An arginine projected from a short loop of the target, with acidic side chains and exposed leucines on the helix just before it. It belonged to a Spo0A C-terminal domain-containing protein from an unclassified Anaerotruncus, and facing it was a helical minibinder of 89 residues. All structures and binding effects described here were model predictions, and experiments might show otherwise.

Target sequence: MTETPLQPIYSLKELLRILHISKAYDGYPLLVTAVELAMEDEDRLLRVTKLLYPEIARRHGTSTVCVQKNLRKVIAVCWEHDGKNRIQAISGLCYEQKPTPEIFIGILADYMEKIQRGGKSR

Starting binder sequence: SVEEREEELFDKAKEVRRLIKELVAEMADAPEELKEEVRRAFSEKMGDLNIYIENAAEDIELYRKVRRMADEAIAFLRREIERLRAARQ

Predicted starting complex, target first:
Amino acid sequence: MTETPLQPIYSLKELLRILHISKAYDGYPLLVTAVELAMEDEDRLLRVTKLLYPEIARRHGTSTVCVQKNLRKVIAVCWEHDGKNRIQAISGLCYEQKPTPEIFIGILADYMEKIQRGGKSR
Amino acid sequence: SVEEREEELFDKAKEVRRLIKELVAEMADAPEELKEEVRRAFSEKMGDLNIYIENAAEDIELYRKVRRMADEAIAFLRREIERLRAARQ
């Protein structure tokens, strides 16, 4: 893939649009919160049922089962729309199978951290 | 103990995540041919990686399987990072 000199992605909303994750999905606002929480403390990605899903559920007034279900749905949507290539473009790595929520959220959080830290040439 | 096993798996998962970040950073300046070799190796070795550390500490057979998977992932990631560094000099 040939790079261009322009950096089109400056926000999480743009990243999700490029990944074909529409704001219309119930999982969209949950995923936004998930990425933000992971950026605050990446240990949440290592204990998602104890440290991540409960906090998302509390902030959105829903259950942890609902959080997990809706996150899986939006990841599936991404995967069905050329997700392997899109995930490779943002992560730099090739994933043969649809990522688990913790892997997917981690990929997004790492990308967001990179553009925040390296918004200048790095 | 279950607590000791859980902490061990947590530490290994944290190391795997750290090494993946390091691998990607090392790839950034690598020649494209080498990047593709590393991506292929990652896809083959790590493509089925689902380290399910939650609740694994309570079942000794599952714990041993997850620990082995994590150790193999760590060893693989370290070798790829070393290969990338050697190519850069």

That arginine was the target's Arg47. Residues below are the binder's unless assigned to the target. The first helix laid Phe10 against the target's Asp43, Leu46 and Arg47, and offered Lys14, Arg17 and Lys21 to the target's acidic Asp43, Glu42 and Asp110. The second helix set Phe42 against the target's Leu93 and Tyr95, while the third brought Glu54 to the target's Arg47, Val48 and Thr49.

The first design had methionine in place of Phe10, arginine in place of Lys21 and arginine in place of Glu36. Here the swaps were predicted to lower binding. Met10 and Arg21 kept their predecessors' partners, and position 36 had hardly been involved. Met27 slipped off the target's Leu93, but otherwise the contacts explained little.

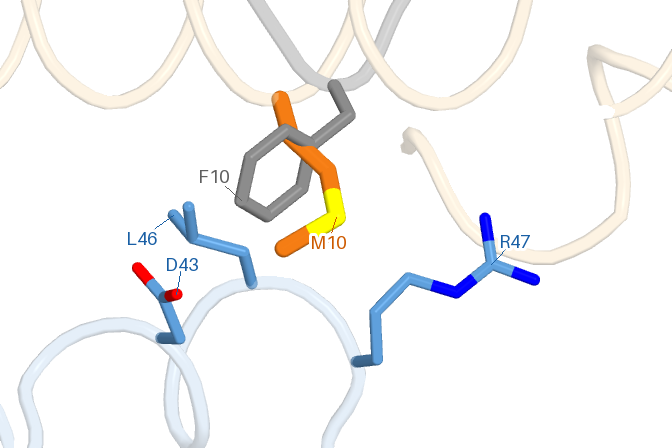
Methionine in place of Phe10 beside the target's Asp43, Leu46 and Arg47, with the old side chain gray, the new one orange and target residues blue. Throughout, dashed lines are the polar contacts of just the one model drawn; the description keeps to bonds found in a majority of the models.

With alanine in place of Glu6 and leucine in place of Phe42, the mutant was expected to bind far less avidly than the starting design. Ala6 gave up a salt bridge to the target's Lys50. Leu42 only grazed the target's Leu93 and missed its Tyr95, and although Met46 reached that tyrosine, Met27 and Arg39 lost their holds. The smaller side chain may have left this patch underfilled.

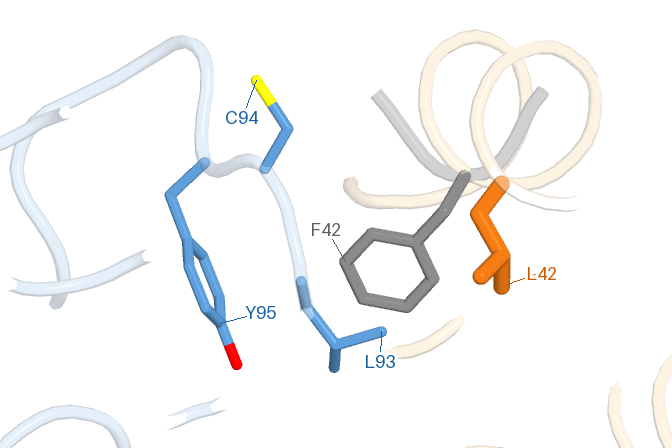
Leucine in place of Phe42, with the target's Leu93, Cys94 and Tyr95.

Next came leucine in place of Glu6, tyrosine in place of Ser43 and serine in place of Glu54. In silico, affinity declined steeply, and the binder could not be placed reliably. The old residues had supplied a salt bridge to the target's Lys50 and hydrogen bonds to its Glu96, Val48 and Thr49, so several polar anchors were disturbed at once.

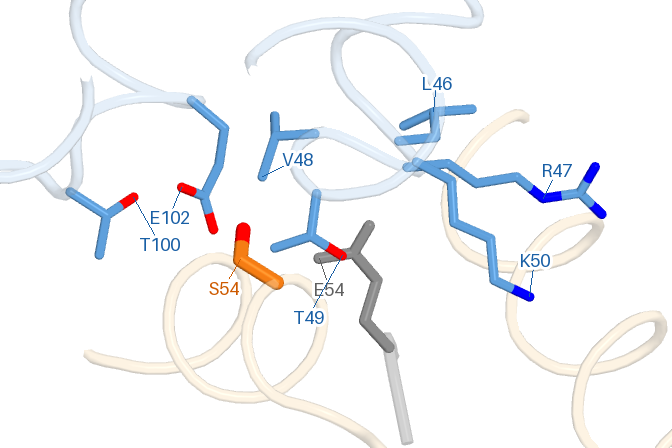
Serine in place of Glu54, overlaid on the earlier pose, near the target's Arg47, Val48, Thr49 and Lys50.

Aspartate in place of Tyr52, together with aspartate in place of Glu54, was predicted to raise binding. Tyr52, on a loop, had rested against the target's Thr100, whereas Asp52 found no lasting partner. Asp54 traded the glutamate's backbone hydrogen bonds for salt bridges to the target's Arg47 and Lys50, while still hydrogen bonding to its Thr49. The shorter acid seemingly sat better between the positive charges. Ile53 shifted from the target's Leu46 to its Arg47, and Arg17 reached the target's Leu45. Both swaps were carried forward.

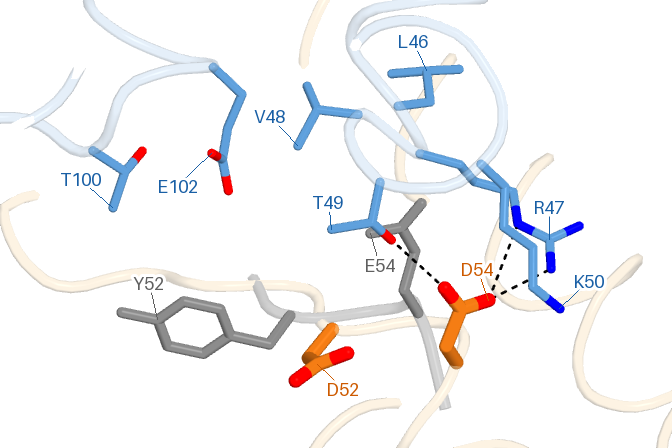
Aspartates in place of Glu54 and Tyr52, with the target's Arg47, Thr49, Lys50 and Thr100.

The mutant with tryptophan in place of Phe42 and glutamate in place of Asp54 was expected to bind less avidly than the best design so far. Trp42 kept the phenylalanine's partners and added a hydrogen bond to the backbone of the target's Cys94. Glu54 returned to backbone hydrogen bonding and gave up the aspartate's salt bridges, which may have outweighed that addition.

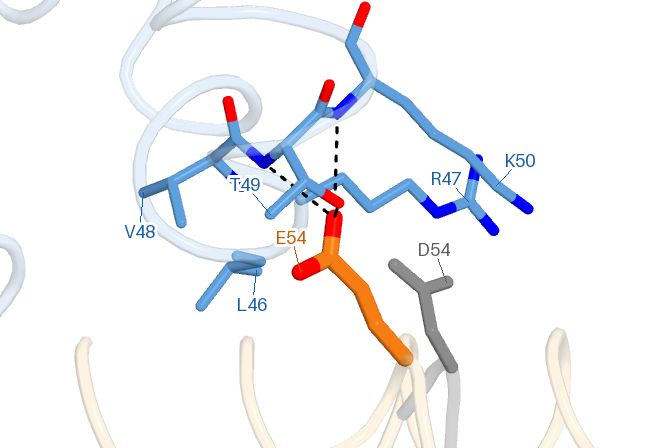
Glutamate in place of Asp54, with the target's residues Leu46 through Lys50.

With histidine in place of Phe42 and aspartate in place of Ser43, computed affinity declined. His42 still met the target's Leu93 and Tyr95, though with a more polar ring. Ser43 had hydrogen bonded to the target's Glu96, and Asp43 bonded to that residue's backbone but brought like charges together. Repulsion and a poorer hydrophobic match were both plausible costs.

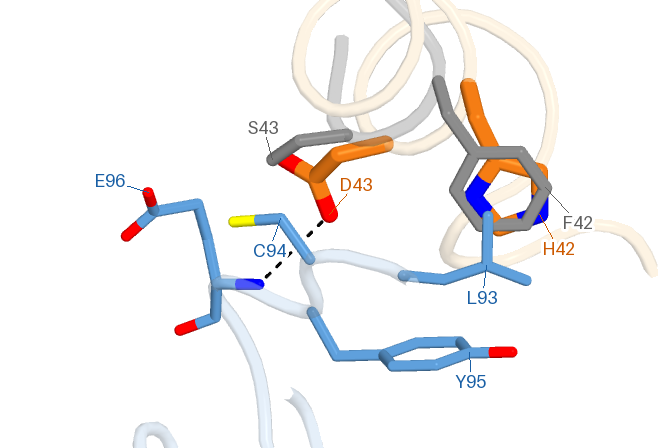
Aspartate in place of Ser43 and histidine in place of Phe42, with the target's Leu93, Cys94, Tyr95 and Glu96.

Here tyrosine in place of Phe10 and histidine in place of Arg17 were predicted to lower binding sharply. Tyr10 preserved the ring's contacts and added a hydrogen bond to the target's Asp43. His17, shorter and mostly uncharged, leaned on the target's Leu46 but lost the salt bridges to its Glu42 and Asp110, probably the larger change.

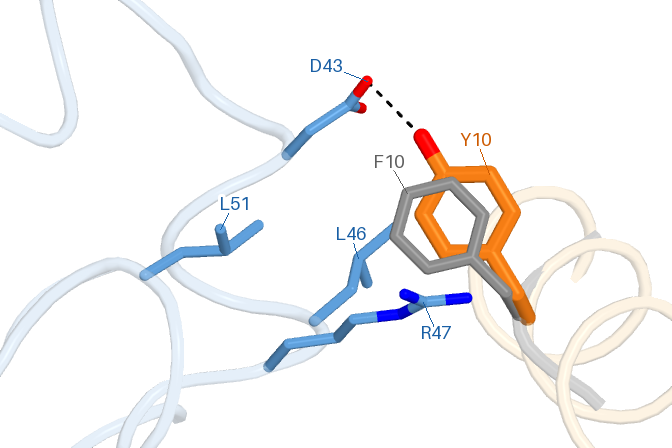
Tyrosine in place of Phe10, with the target's Asp43, Leu46, Arg47 and Leu51.

A design with arginine in place of Ala13, phenylalanine in place of Arg17 and glycine in place of Ser43 was expected to bind much less avidly. Arg13 gained a salt bridge to the target's Glu102, and Phe17 covered the target's Leu45 and Leu46. Yet the bridges from position 17 were gone again, and Gly43 scarcely reached the target's Cys94 or Glu96. A positive charge elsewhere apparently did not make up for these losses.

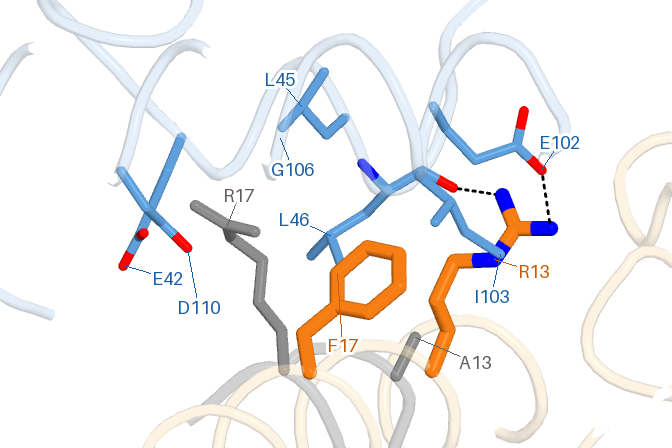
Phenylalanine in place of Arg17 and arginine in place of Ala13, with the target's Glu42, Leu45, Leu46, Glu102 and Asp110.

Three swaps along the first helix followed: leucine in place of Lys21, serine in place of Val24 and glutamate in place of Met27. In silico, affinity fell far below that of the best design so far, with no dependable placement. Lys21 had paired with the target's Glu42, while Val24 and Met27 had covered the target's Leu93. The swaps inverted that pattern, presumably offering a hydrocarbon to an acid and polar groups to a leucine.

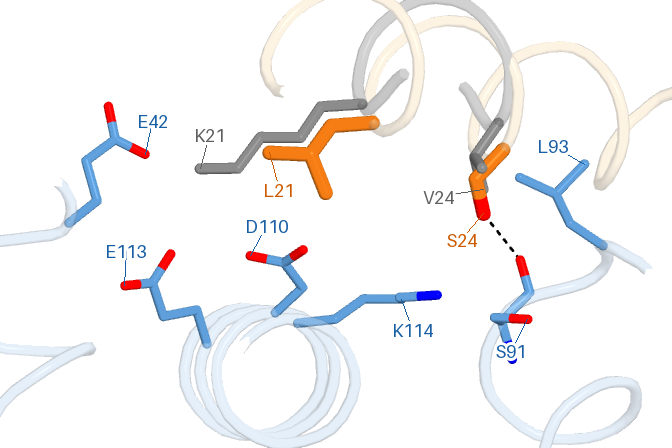
Serine in place of Val24 and leucine in place of Lys21, overlaid on the earlier pose, near the target's Glu42, Leu93 and Asp110.

Leucine in place of Phe10, combined with glutamate in place of Asp54, was predicted to lower binding. Leu10 held the target's Leu46 and Arg47 but fell short of its Asp43. Glu54 once more took backbone hydrogen bonds at the expense of salt bridges, and Ile53 left the target's Arg47.

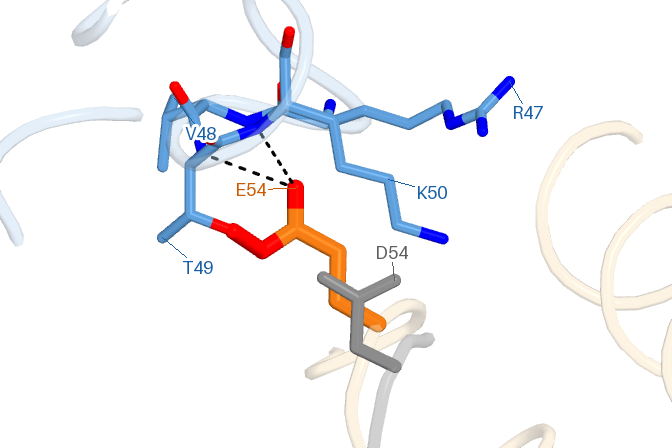
Glutamate in place of Asp54, with the target's Arg47, Val48, Thr49 and Lys50.

The mutant with leucine in place of Phe10 and glutamine in place of Ile53 was expected to bind less avidly than the best design so far. Leu10 again missed the target's Asp43. Ile53 had lain against the target's Arg47, whose stem offers a nonpolar surface, but Gln53 made no persistent contact. Asp54 also lost its bridge to the target's Lys50.

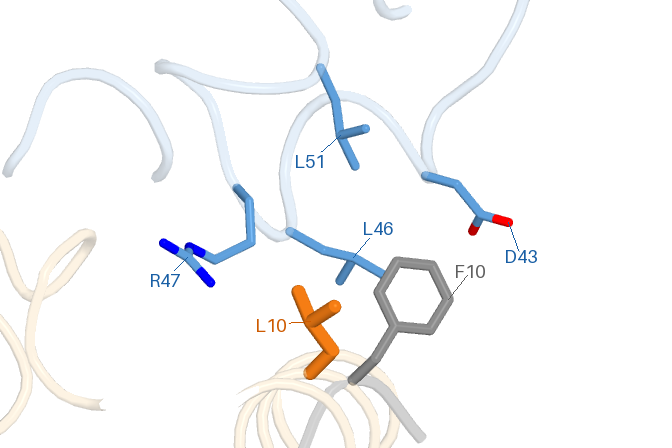
Leucine in place of Phe10, with the target's Asp43, Leu46, Arg47 and Leu51.

With lysine in place of Glu6, leucine in place of Arg39 and glutamine in place of Ile53, computed affinity declined steeply. Glu6, by then paired with the target's Arg47, gave way to a positive charge near the target's Lys50. Leu39 touched the target's Leu93 but could not reproduce the arginine's hydrogen bond to the backbone of the target's Gly92. Gln53 again found no partner.

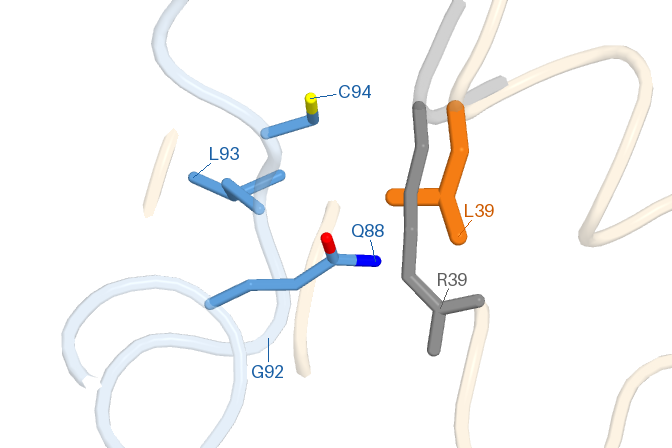
Leucine in place of Arg39, with the target's Gln88, Gly92, Leu93 and Cys94.

Here aspartate in place of Glu6, asparagine in place of Lys21 and histidine in place of Arg39 were predicted to lower binding greatly. Asp6 kept the bridge to the target's Arg47, though Asp54 lost its own. Asn21 no longer paired with the target's Glu42, and His39 met the target's Gln88 and Leu93 without bonding to its Gly92. Both positions may have needed a long, basic side chain.

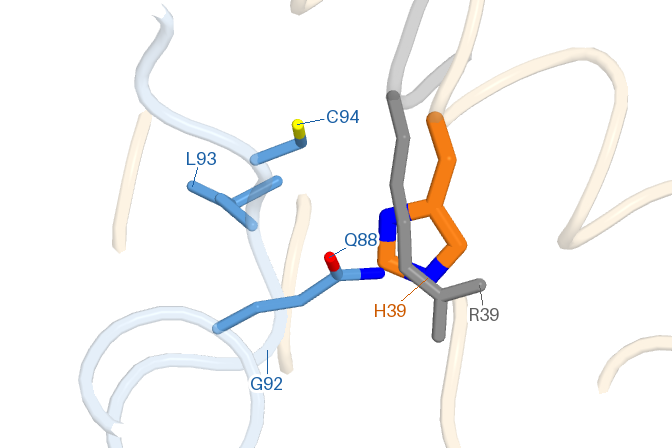
Histidine in place of Arg39, with the target's Gln88, Gly92, Leu93 and Cys94.

A design with arginine in place of Lys14, lysine in place of Asp48 and histidine in place of Asn50 was expected to bind more avidly than the best design so far. Arg14 retained the salt bridge to the target's Asp43 and the contact with its Leu46, and position 48 stayed marginal. On the loop, His50 hydrogen bonded to the target's Glu102, which Asn50 had only brushed, while Phe10 extended to the target's Leu51. The new bond may have helped, but no swap was tested alone. All three were carried forward.

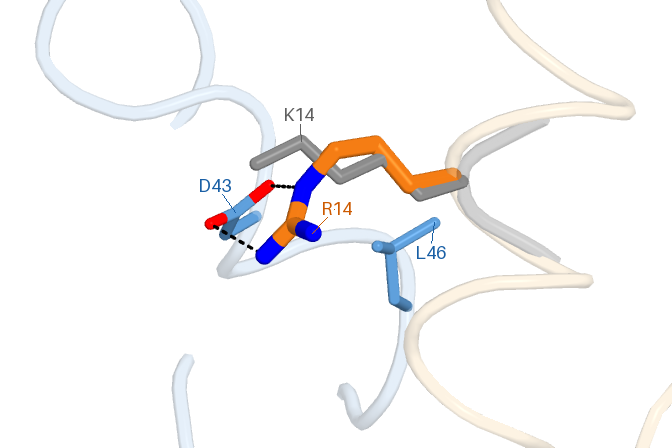
Arginine in place of Lys14, with the target's Asp43 and Leu46.

On this background, tryptophan in place of Phe42 and glutamate in place of Asp54 were tried again. In silico, affinity declined steeply, and no trustworthy arrangement emerged. Asp54 had been bridging to the target's Arg47, and Phe42 covering its Leu93 and Tyr95. The contacts did not explain why the same pair cost more this time.

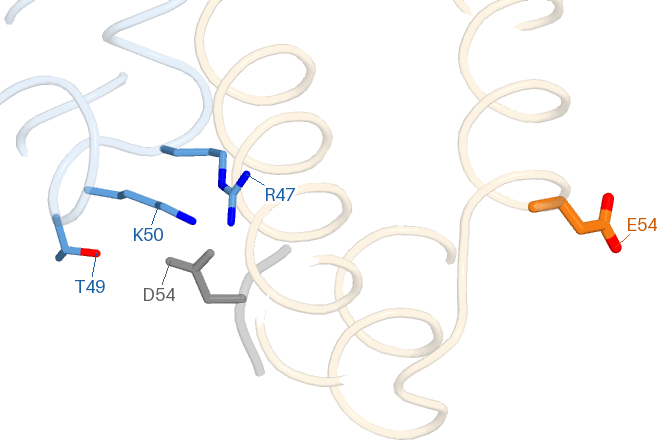
Glutamate in place of Asp54, overlaid on the earlier pose, near the target's Arg47, Thr49 and Lys50.

Glutamate in place of Arg14, phenylalanine in place of Leu23 and threonine in place of Ile53 were predicted to lower binding sharply, leaving the binder's position uncertain. Glu14 would have faced the like charge of the target's Asp43, and Thr53 offered less nonpolar surface to the target's Arg47. Leu23 had been peripheral.

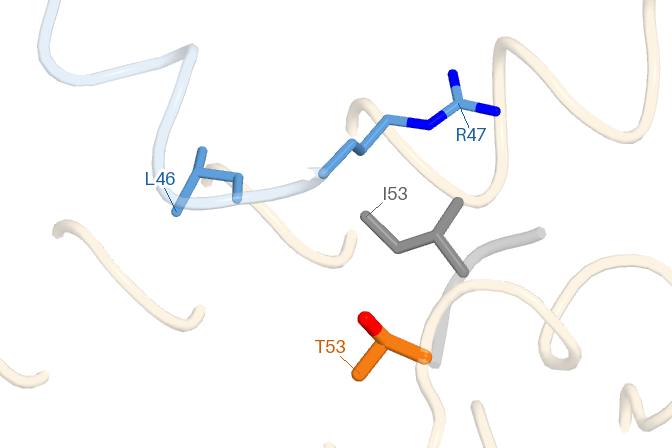
Threonine in place of Ile53, overlaid on the earlier pose, near the target's Leu46 and Arg47.

The mutant with arginine in place of Phe10, aspartate in place of Arg17 and aspartate in place of Ile53 was expected to bind far less avidly, and it too could not be positioned with confidence. Charges replaced the hydrophobic side chains beside the target's Arg47, and Asp17 would probably have repelled the target's Glu42 and Asp110, the arginine's former partners.

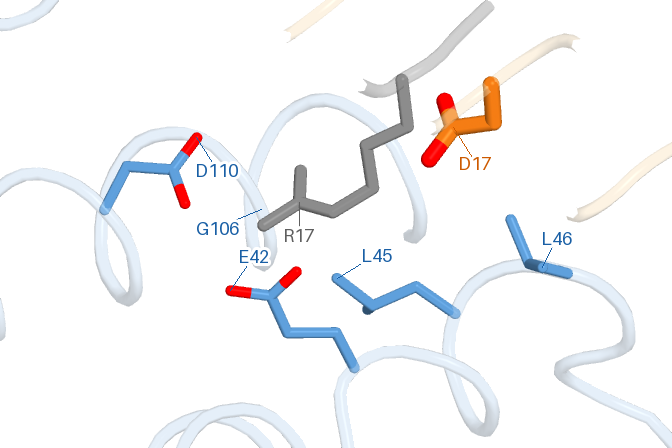
Aspartate in place of Arg17, overlaid on the earlier pose, near the target's Glu42, Leu45, Leu46 and Asp110.

The best design overall carried Arg14, Lys48, His50, Asp52 and Asp54. It was predicted to bind better than the starting design, through a confidently modelled interface.

Final binder sequence: SVEEREEELFDKAREVRRLIKELVAEMADAPEELKEEVRRAFSEKMGKLHIDIDNAAEDIELYRKVRRMADEAIAFLRREIERLRAARQ

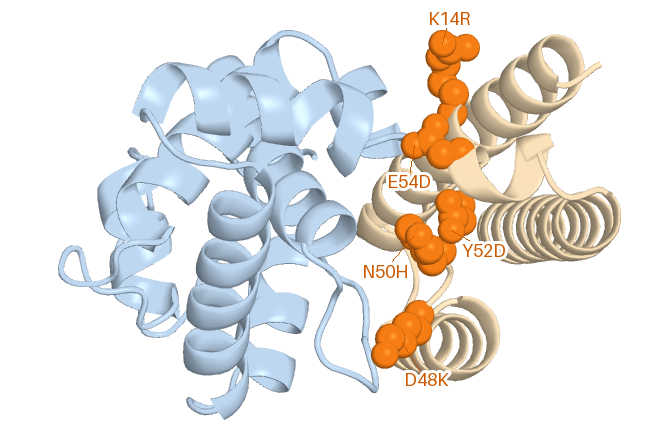
The final complex, with the target pale blue, the binder pale orange and side chains that differ from the start as orange spheres.

Although swaps always came in groups, the predictions favored a consistent pattern. The target's Asp43, Glu42 and Asp110 were best met by long, basic side chains at 14, 17 and 21, especially Arg17. The target's Arg47 suited an acid at 6 and aspartate rather than glutamate at 54, with Phe10 and Ile53 providing nonpolar cover. The target's Leu93 called for the hydrophobic Val24, Met27 and Phe42, the last also covering its Tyr95. Arg39 bonded to the backbone of the target's Gly92, Ser43 lay against its Cys94, and His50 bonded to its Glu102. The predictions argued against facing like charges, shortening the basic side chains, putting polar groups on the hydrophobic patches, and giving up salt bridges for extra hydrogen bonds.